A helical surface that mixes charged, polar and hydrophobic side chains poses a chemical problem: a binder has to cover the greasy atoms while compensating the polar groups for the water they lose. Our target, a tail fiber assembly protein, offers such a site, bordered by a loop, and our binder is a nanobody.

Target sequence: MKWNGDMWVDDPDAQRAKLVADATQHKTDLLNLADYKISILQDAVTYNLATDEESSMLESWRKFRVLVNRINENDPQNIIWPESPE

Starting nanobody: QVQLVESGGGLVRTGGSLRLSCAASGSTSGFQFTKWYRQAPGLQREWIATIYGEHYVQYASSVEGRFTGSRENEETVYLYLNNLEPEDTAVYYCEVRRYSSFESYWGQGTQVTVSS

Backbone model:
Amino acid sequence: MKWNGDMWVDDPDAQRAKLVADATQHKTDLLNLADYKISILQDAVTYNLATDEESSMLESWRKFRVLVNRINENDPQNIIWPESPE
Amino acid sequence: QVQLVESGGGLVRTGGSLRLSCAASGSTSGFQFTKWYRQAPGLQREWIATIYGEHYVQYASSVEGRFTGSRENEETVYLYLNNLEPEDTAVYYCEVRRYSSFESYWGQGTQVTVSS
Repeated sequence: MKWNGDMWVDDPDAQRAKLVADATQHKTDLLNLADYKISILQDAVTYNLATDEESSMLESWRKFRVLVNRINENDPQNIIWPESPE
Repeated sequence: QVQLVESGGGLVRTGGSLRLSCAASGSTSGFQFTKWYRQAPGLQREWIATIYGEHYVQYASSVEGRFTGSRENEETVYLYLNNLEPEDTAVYYCEVRRYSSFESYWGQGTQVTVSS
């Protein structure tokens, strides 16, 4: 009945725990990526070196970060992951 | 689909170094993350690094300062393992993940064995 390796079968509590852990890690990855992208783009804007495309991309990444931060990783089956700006 | 092959593992003495490769084939467009994991016998798979796009890499504290990840191109990433210890003995896996769909692919793993 149950997996004794890497497969999830017929153990709903373990299956939920894995889904929550996976969503939590994925949310963390997206926030780390967004923070990195924003830091680079913000520097360009701050020092008046940004192209129009870079300024637009900064806004897109900031919106993306807001949406990702609102994700409820404890309800993984209902998550709609926002689309990446890139 | 995407297929991943890890390589570069082997037997090395304590203090030694290895370079692992993760080579992807197939359609890799739209995959933002390459992650490295390892699994020692009898233990849970441990995350060790995430390569975000071109130059941004995040490391687990257990390997930070000793391991360095880099992206060669869209298909290939490396993980440089330095100052290896017996506790680093494990099968090392890479995973690529599509950000918006939870879709991911794994390699078969490459064995790293560190002798004292």

All structures and binding effects here are computed predictions, with no experimental measurements behind them. Numbering is sequential along each chain and follows no antibody scheme. Every change is made in the nanobody, and each design is compared with the parent, the best design so far.

We begin with Phe33Tyr + Phe102Gln. Phe33, in CDR1, lies against target His26, Asp29, Leu30 and Leu33, while Phe102, in CDR3, covers target Asp22, Ala23 and Trp81. If these changes go ahead, the parent is predicted to remain the better binder. The design cannot be placed reliably on the target. Both changes add polarity to packed positions, which may be costly.

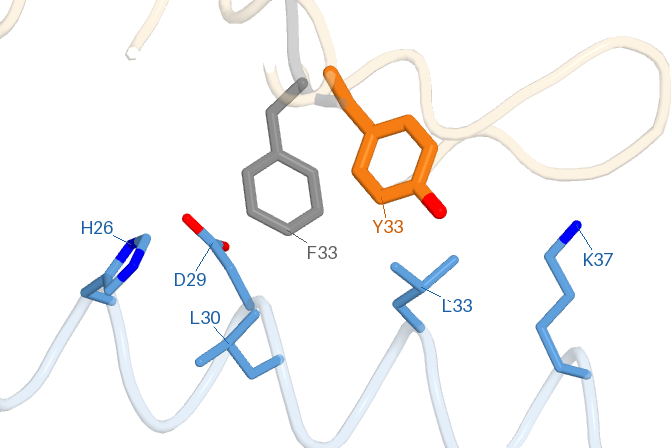
Phe33Tyr is overlaid on the parent's pose near target His26, Asp29, Leu30 and Leu33, with the old side chain gray, the new one orange and target residues blue. These views use one predicted model apiece and draw its polar contacts as dashes; only those that persist from model to model count as bonds in the text.

Phe33Arg + Phe102Leu replaces the same rings, one over target Leu30 and Leu33, the other beside target Trp81. The predicted effect on binding is a decrease, and no dependable pose emerges. Burying a charge near leucines is a plausible cost, but the pair does not separate the changes.

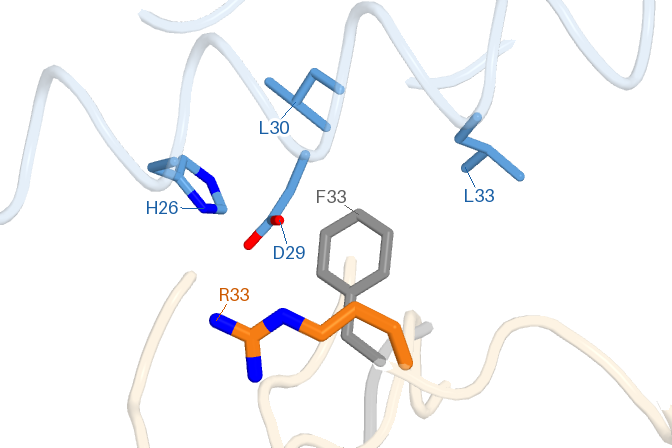
Phe33Arg is overlaid on the parent's pose near target Asp29, Leu30 and Leu33.

Consider Gln58Lys + Arg98Pro. Gln58, in CDR2, hydrogen-bonds to target Asn32, and Arg98, in CDR3, grazes target His26. Modelled binding is diminished, and the placement is uncertain. Proline restricts the backbone and might distort CDR3.

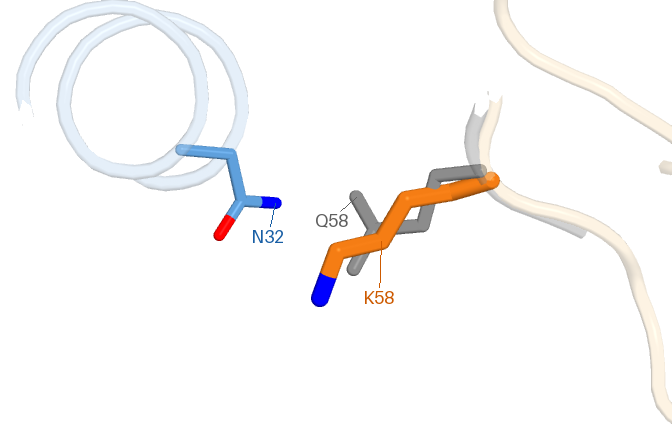
Gln58Lys is shown with target Asn32.

Next comes Tyr56Phe + Arg97Trp. Tyr56, in CDR2, rests on target Asn32 and Tyr36, while Arg97 only brushes target Asp22 and His26. With these changes, the design is expected to roughly match the parent, which we keep. Phe56 holds the old contacts and adds target Leu33, and Trp97 leans on target Asp22, without evident net benefit.

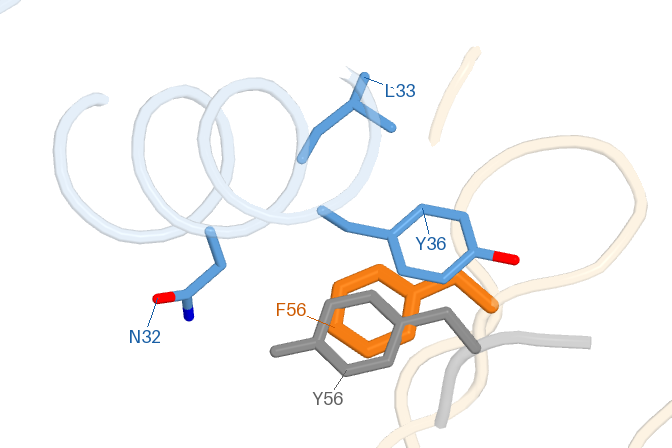
Tyr56Phe is shown with target Asn32, Leu33 and Tyr36.

Phe33Tyr + Tyr56Trp enlarges both the ring over target Leu30 and Leu33 and the ring against target Asn32 and Tyr36. Computed binding decreases. No trustworthy pose is available, so crowding at either position is only a guess.

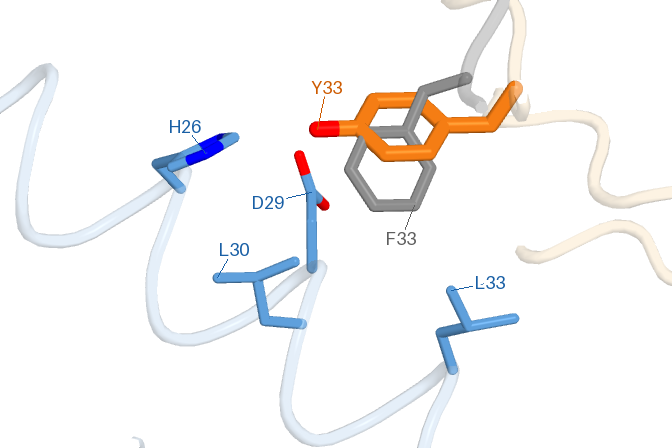
Phe33Tyr is overlaid on the parent's pose near target His26, Leu30 and Leu33.

Now examine Tyr52Gln + Tyr99His. Tyr52 hydrogen-bonds to target Asp29 and Asn32 and touches target Leu33. Tyr99 contacts target Leu30, Glu83 and Ser84, with a backbone hydrogen bond to target His26. Predicted binding is weakened, leaving the pose unresolved. The smaller replacements may cover too little surface.

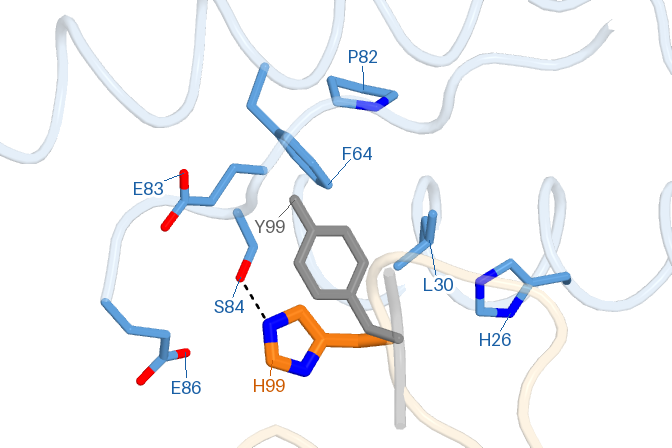
Tyr99His is shown with target His26, Leu30, Glu83 and Ser84.

Tyr52Lys + Tyr56Leu replaces the CDR2 rings that together span target Asp29, Asn32, Leu33 and Tyr36. If we make these changes, the parent is expected to bind better. The design finds no convincing placement. Lysine could in principle pair with target Asp29, but perhaps that cannot repay the loss of aromatic packing.

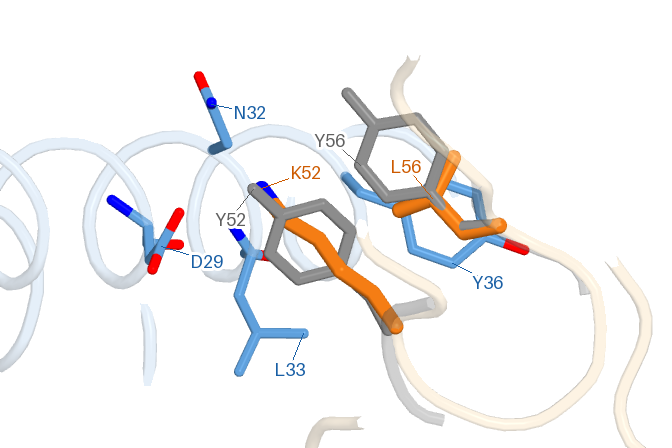
Tyr52Lys + Tyr56Leu is overlaid on the parent's pose near target Asp29, Asn32 and Tyr36.

Tyr56Phe alone removes the hydroxyl from the ring beside target Asn32 and Tyr36. There is essentially no shift in predicted binding, and the parent stays. Phe56 still meets target Tyr36, suggesting that the hydroxyl is dispensable.

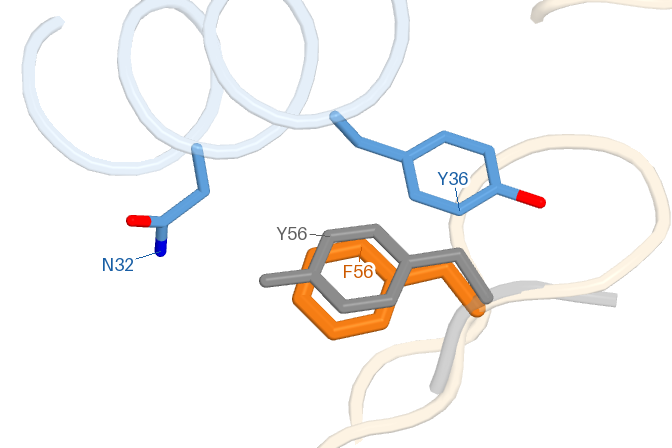
Tyr56Phe is shown with target Asn32 and Tyr36.

Take Phe33Met + Ser100His. Phe33 sits on the target helix from His26 to Leu33, and Ser100 hardly reaches target Trp81. Modelled binding is reduced, with no reliable pose. Methionine is hydrophobic too, so the ring's shape may matter, although His100 could also be responsible.

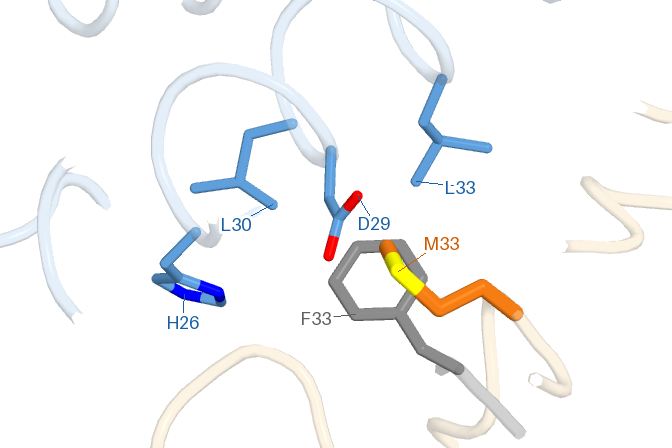
Phe33Met is shown with target His26, Asp29, Leu30 and Leu33.

Phe102Leu alone puts a branched aliphatic group in place of the ring on target Asp22, Ala23 and Trp81. If this change goes ahead, the parent is predicted to be far outperformed, so this design becomes the new parent. Leu102 nestles against target His26 and Trp81, and nanobody Phe31 gains contact with target Glu86. The smaller side chain probably fits better. This also points to Arg33 as the liability in Phe33Arg + Phe102Leu.

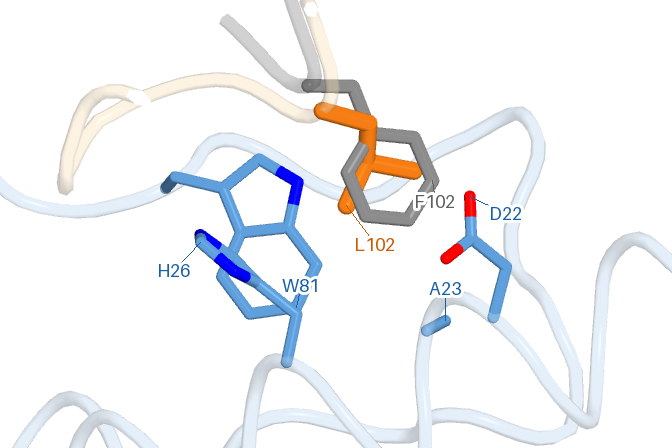
Phe102Leu is shown with target Asp22, Ala23, His26 and Trp81.

On this parent we try Tyr56Leu + Ser101Val. Tyr56 contacts target Asn32 and Tyr36, and Ser101 makes a backbone hydrogen bond to target His26. The computed effect is a decrease in binding. Leu56 retains only target Tyr36, Val101 merely skims target His26 and Trp81, and nanobody Arg97 leaves target His26. Either thinner packing or the lost hydrogen bond could explain the result.

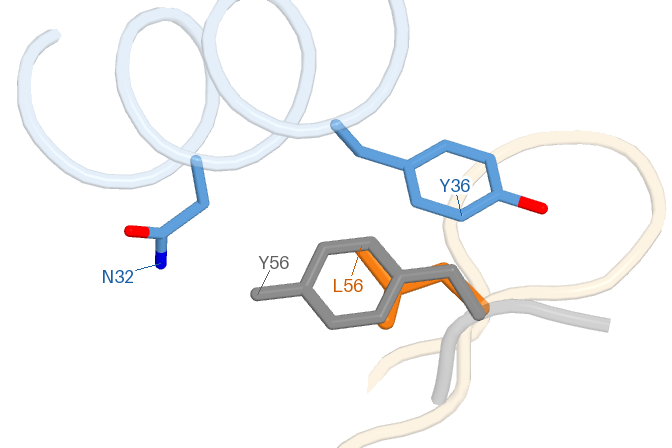
Tyr56Leu is shown with target Asn32 and Tyr36.

Here we examine Gly53Leu + Gln58Lys. Gly53 has no lasting target contact, and Gln58 hydrogen-bonds to target Asn32. Predicted binding is enhanced, and both changes carry forward. Leu53 reaches target Leu33 and Tyr36, while Lys58 both hydrogen-bonds to and rests on target Asn32. Other contacts rearrange: some packing is lost, but nanobody Gln32 and Arg97 gain hydrogen bonds to target Ser84 and Gln25, respectively. Added hydrophobic burial is a likely reason, though neither change is isolated.

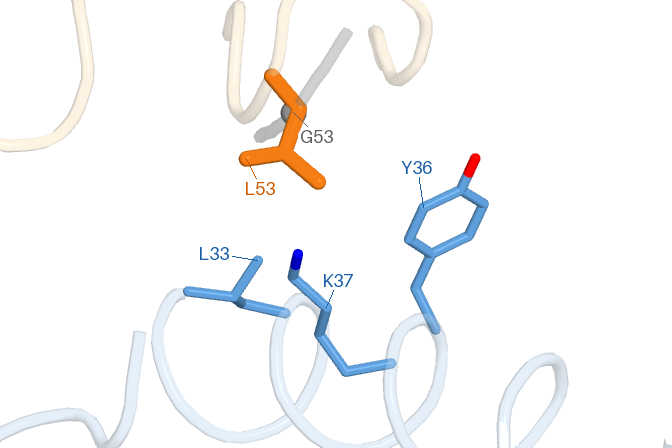
Gly53Leu is shown with target Leu33, Tyr36 and Lys37.

Thr50Lys + Tyr56Trp alters a threonine that just reaches target Asp29 and the ring on target Asn32 and Tyr36. With these changes made, the parent is predicted to be by far the better binder. The design has no credible pose, possibly because the larger side chains overcrowd CDR2 against the helix.

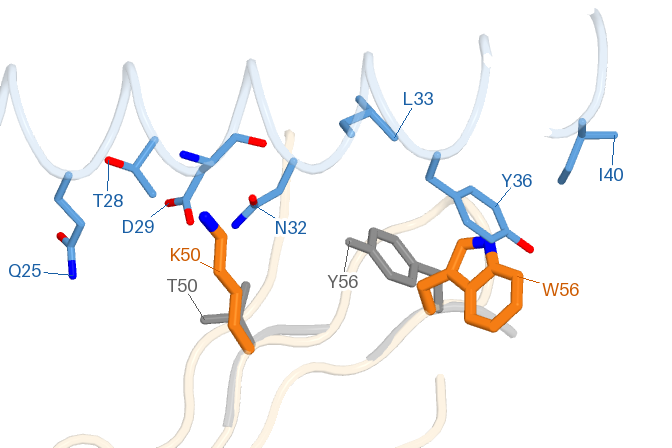
Thr50Lys + Tyr56Trp is overlaid on the parent's pose near target Asp29, Asn32 and Tyr36.

We turn to Arg97Lys + Leu102Gln. Arg97 now forms a salt bridge with target Asp22 and a hydrogen bond to target Gln25, and Leu102 contacts target Asp22, Ala23, His26 and Trp81. The expected effect on binding is a decrease. Lys97 touches only target His26, Gln102 contacts target His26 and hydrogen-bonds to target Trp81, and nanobody Gln32 loses its bond to target Ser84. Keeping a charge does not guarantee keeping a salt bridge, and the new hydrogen bond apparently cannot offset the losses.

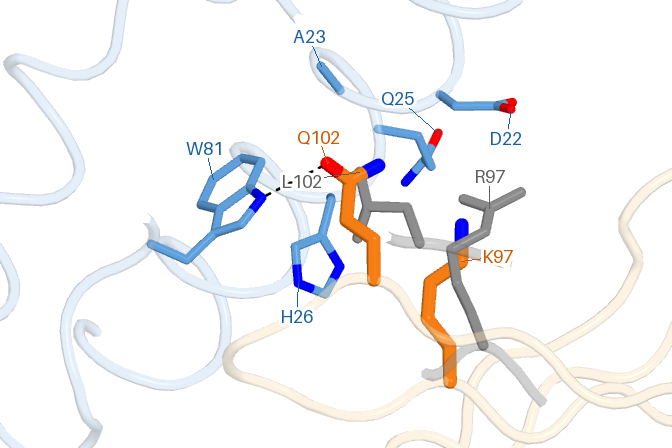
Arg97Lys + Leu102Gln is shown with target Asp22, Gln25, His26 and Trp81.

Consider Ser100Thr, at a position with no persistent target contact. Modelled binding is about the same, so the parent stays. Thr100 is equally detached, and its extra methyl presumably has nothing to engage.

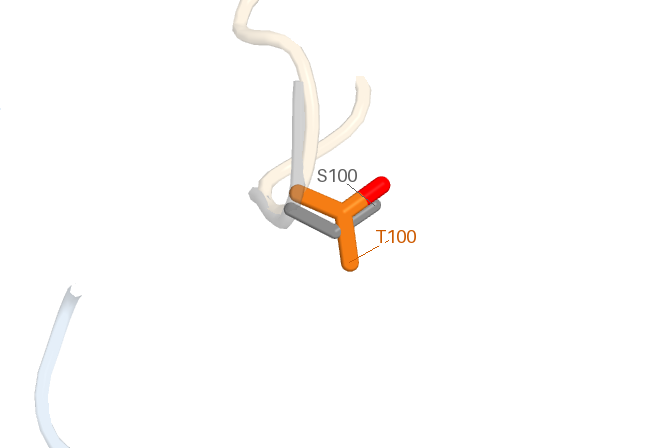
Ser100Thr is shown with no target residue close enough to draw.

Ser100Arg + Leu102Arg puts positive charges in place of that free serine and the leucine by target Ala23, His26 and Trp81. If these changes go ahead, the parent is predicted to remain the stronger binder. Arg100 gains a salt bridge with target Glu83, but Arg102 engages only target His26, and nanobody Gln32 again loses target Ser84. Lost nonpolar packing may outweigh the new charge pair.

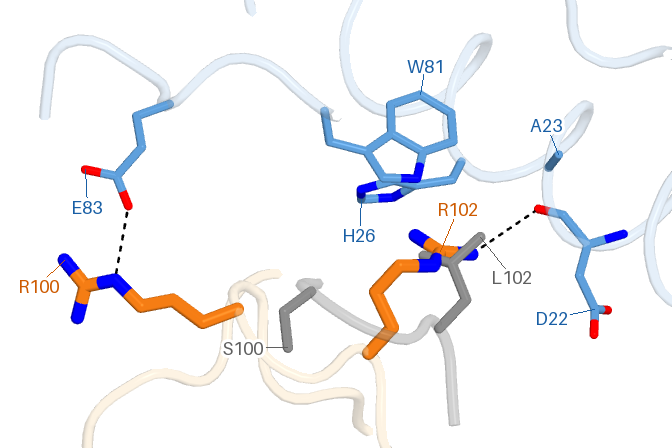
Ser100Arg + Leu102Arg is shown with target His26, Trp81 and Glu83.

Phe31Gly + Glu103Ile changes residues that make no steady target contact in the parent. The predicted effect is an increase in binding, and both changes are kept. Neither new residue engages the target. Nanobody Phe33, Arg97 and Tyr99 gain contacts with target His26, while some contacts with target Gln25, Asn32 and Ser84 lapse. The loops may settle differently, but direct contacts do not explain the gain.

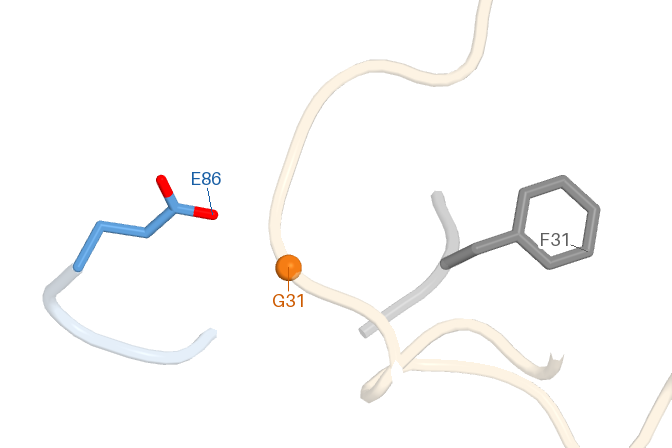
Phe31Gly is shown near target Glu86, with the previous nanobody overlaid on the new pose.

The best design overall carries Phe31Gly + Gly53Leu + Gln58Lys + Phe102Leu + Glu103Ile. It is predicted to bind far better than the starting nanobody, and its interface is modelled with confidence.

Final nanobody: QVQLVESGGGLVRTGGSLRLSCAASGSTSGGQFTKWYRQAPGLQREWIATIYLEHYVKYASSVEGRFTGSRENEETVYLYLNNLEPEDTAVYYCEVRRYSSLISYWGQGTQVTVSS

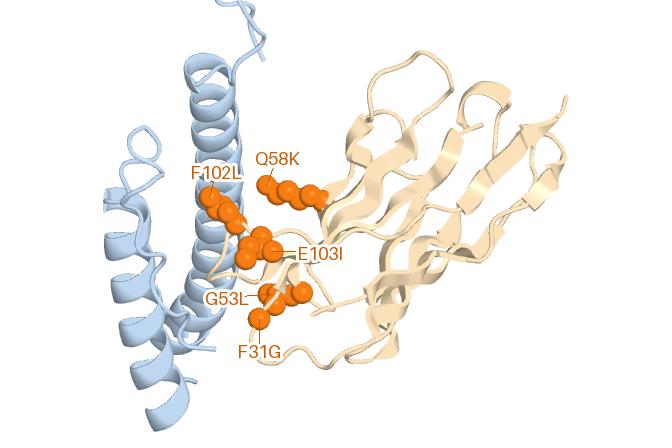
The final complex shows the target in pale blue, the nanobody in pale orange and the changed side chains as orange spheres.

What does this target want? The predictions favor an aromatic center on its helix: nanobody Phe33 and Tyr99 over target Leu30 and Leu33, and Tyr52 hydrogen-bonded to target Asp29 and Asn32. Nanobody Lys35 and Arg97 supply salt bridges to target Asp29 and Asp22, respectively, although Lys35 is never varied and Trp97 appears tolerated in the starting background.

At the ends of the site, the predictions favor moderately sized hydrophobic groups. The clearest case is leucine at nanobody position 102, against target Ala23, His26 and Trp81. At the other end, tyrosine or phenylalanine serves at position 56, and Leu53, introduced together with Lys58, covers target Leu33, Tyr36 and Lys37.

The predictions discourage replacing nanobody Phe33, Tyr52 or Tyr99, placing leucine or tryptophan at 56, and putting polar or charged side chains at 102. These cautions all rest on paired changes and remain provisional since, as Phe102Leu shows, a useful change can hide behind a harmful partner.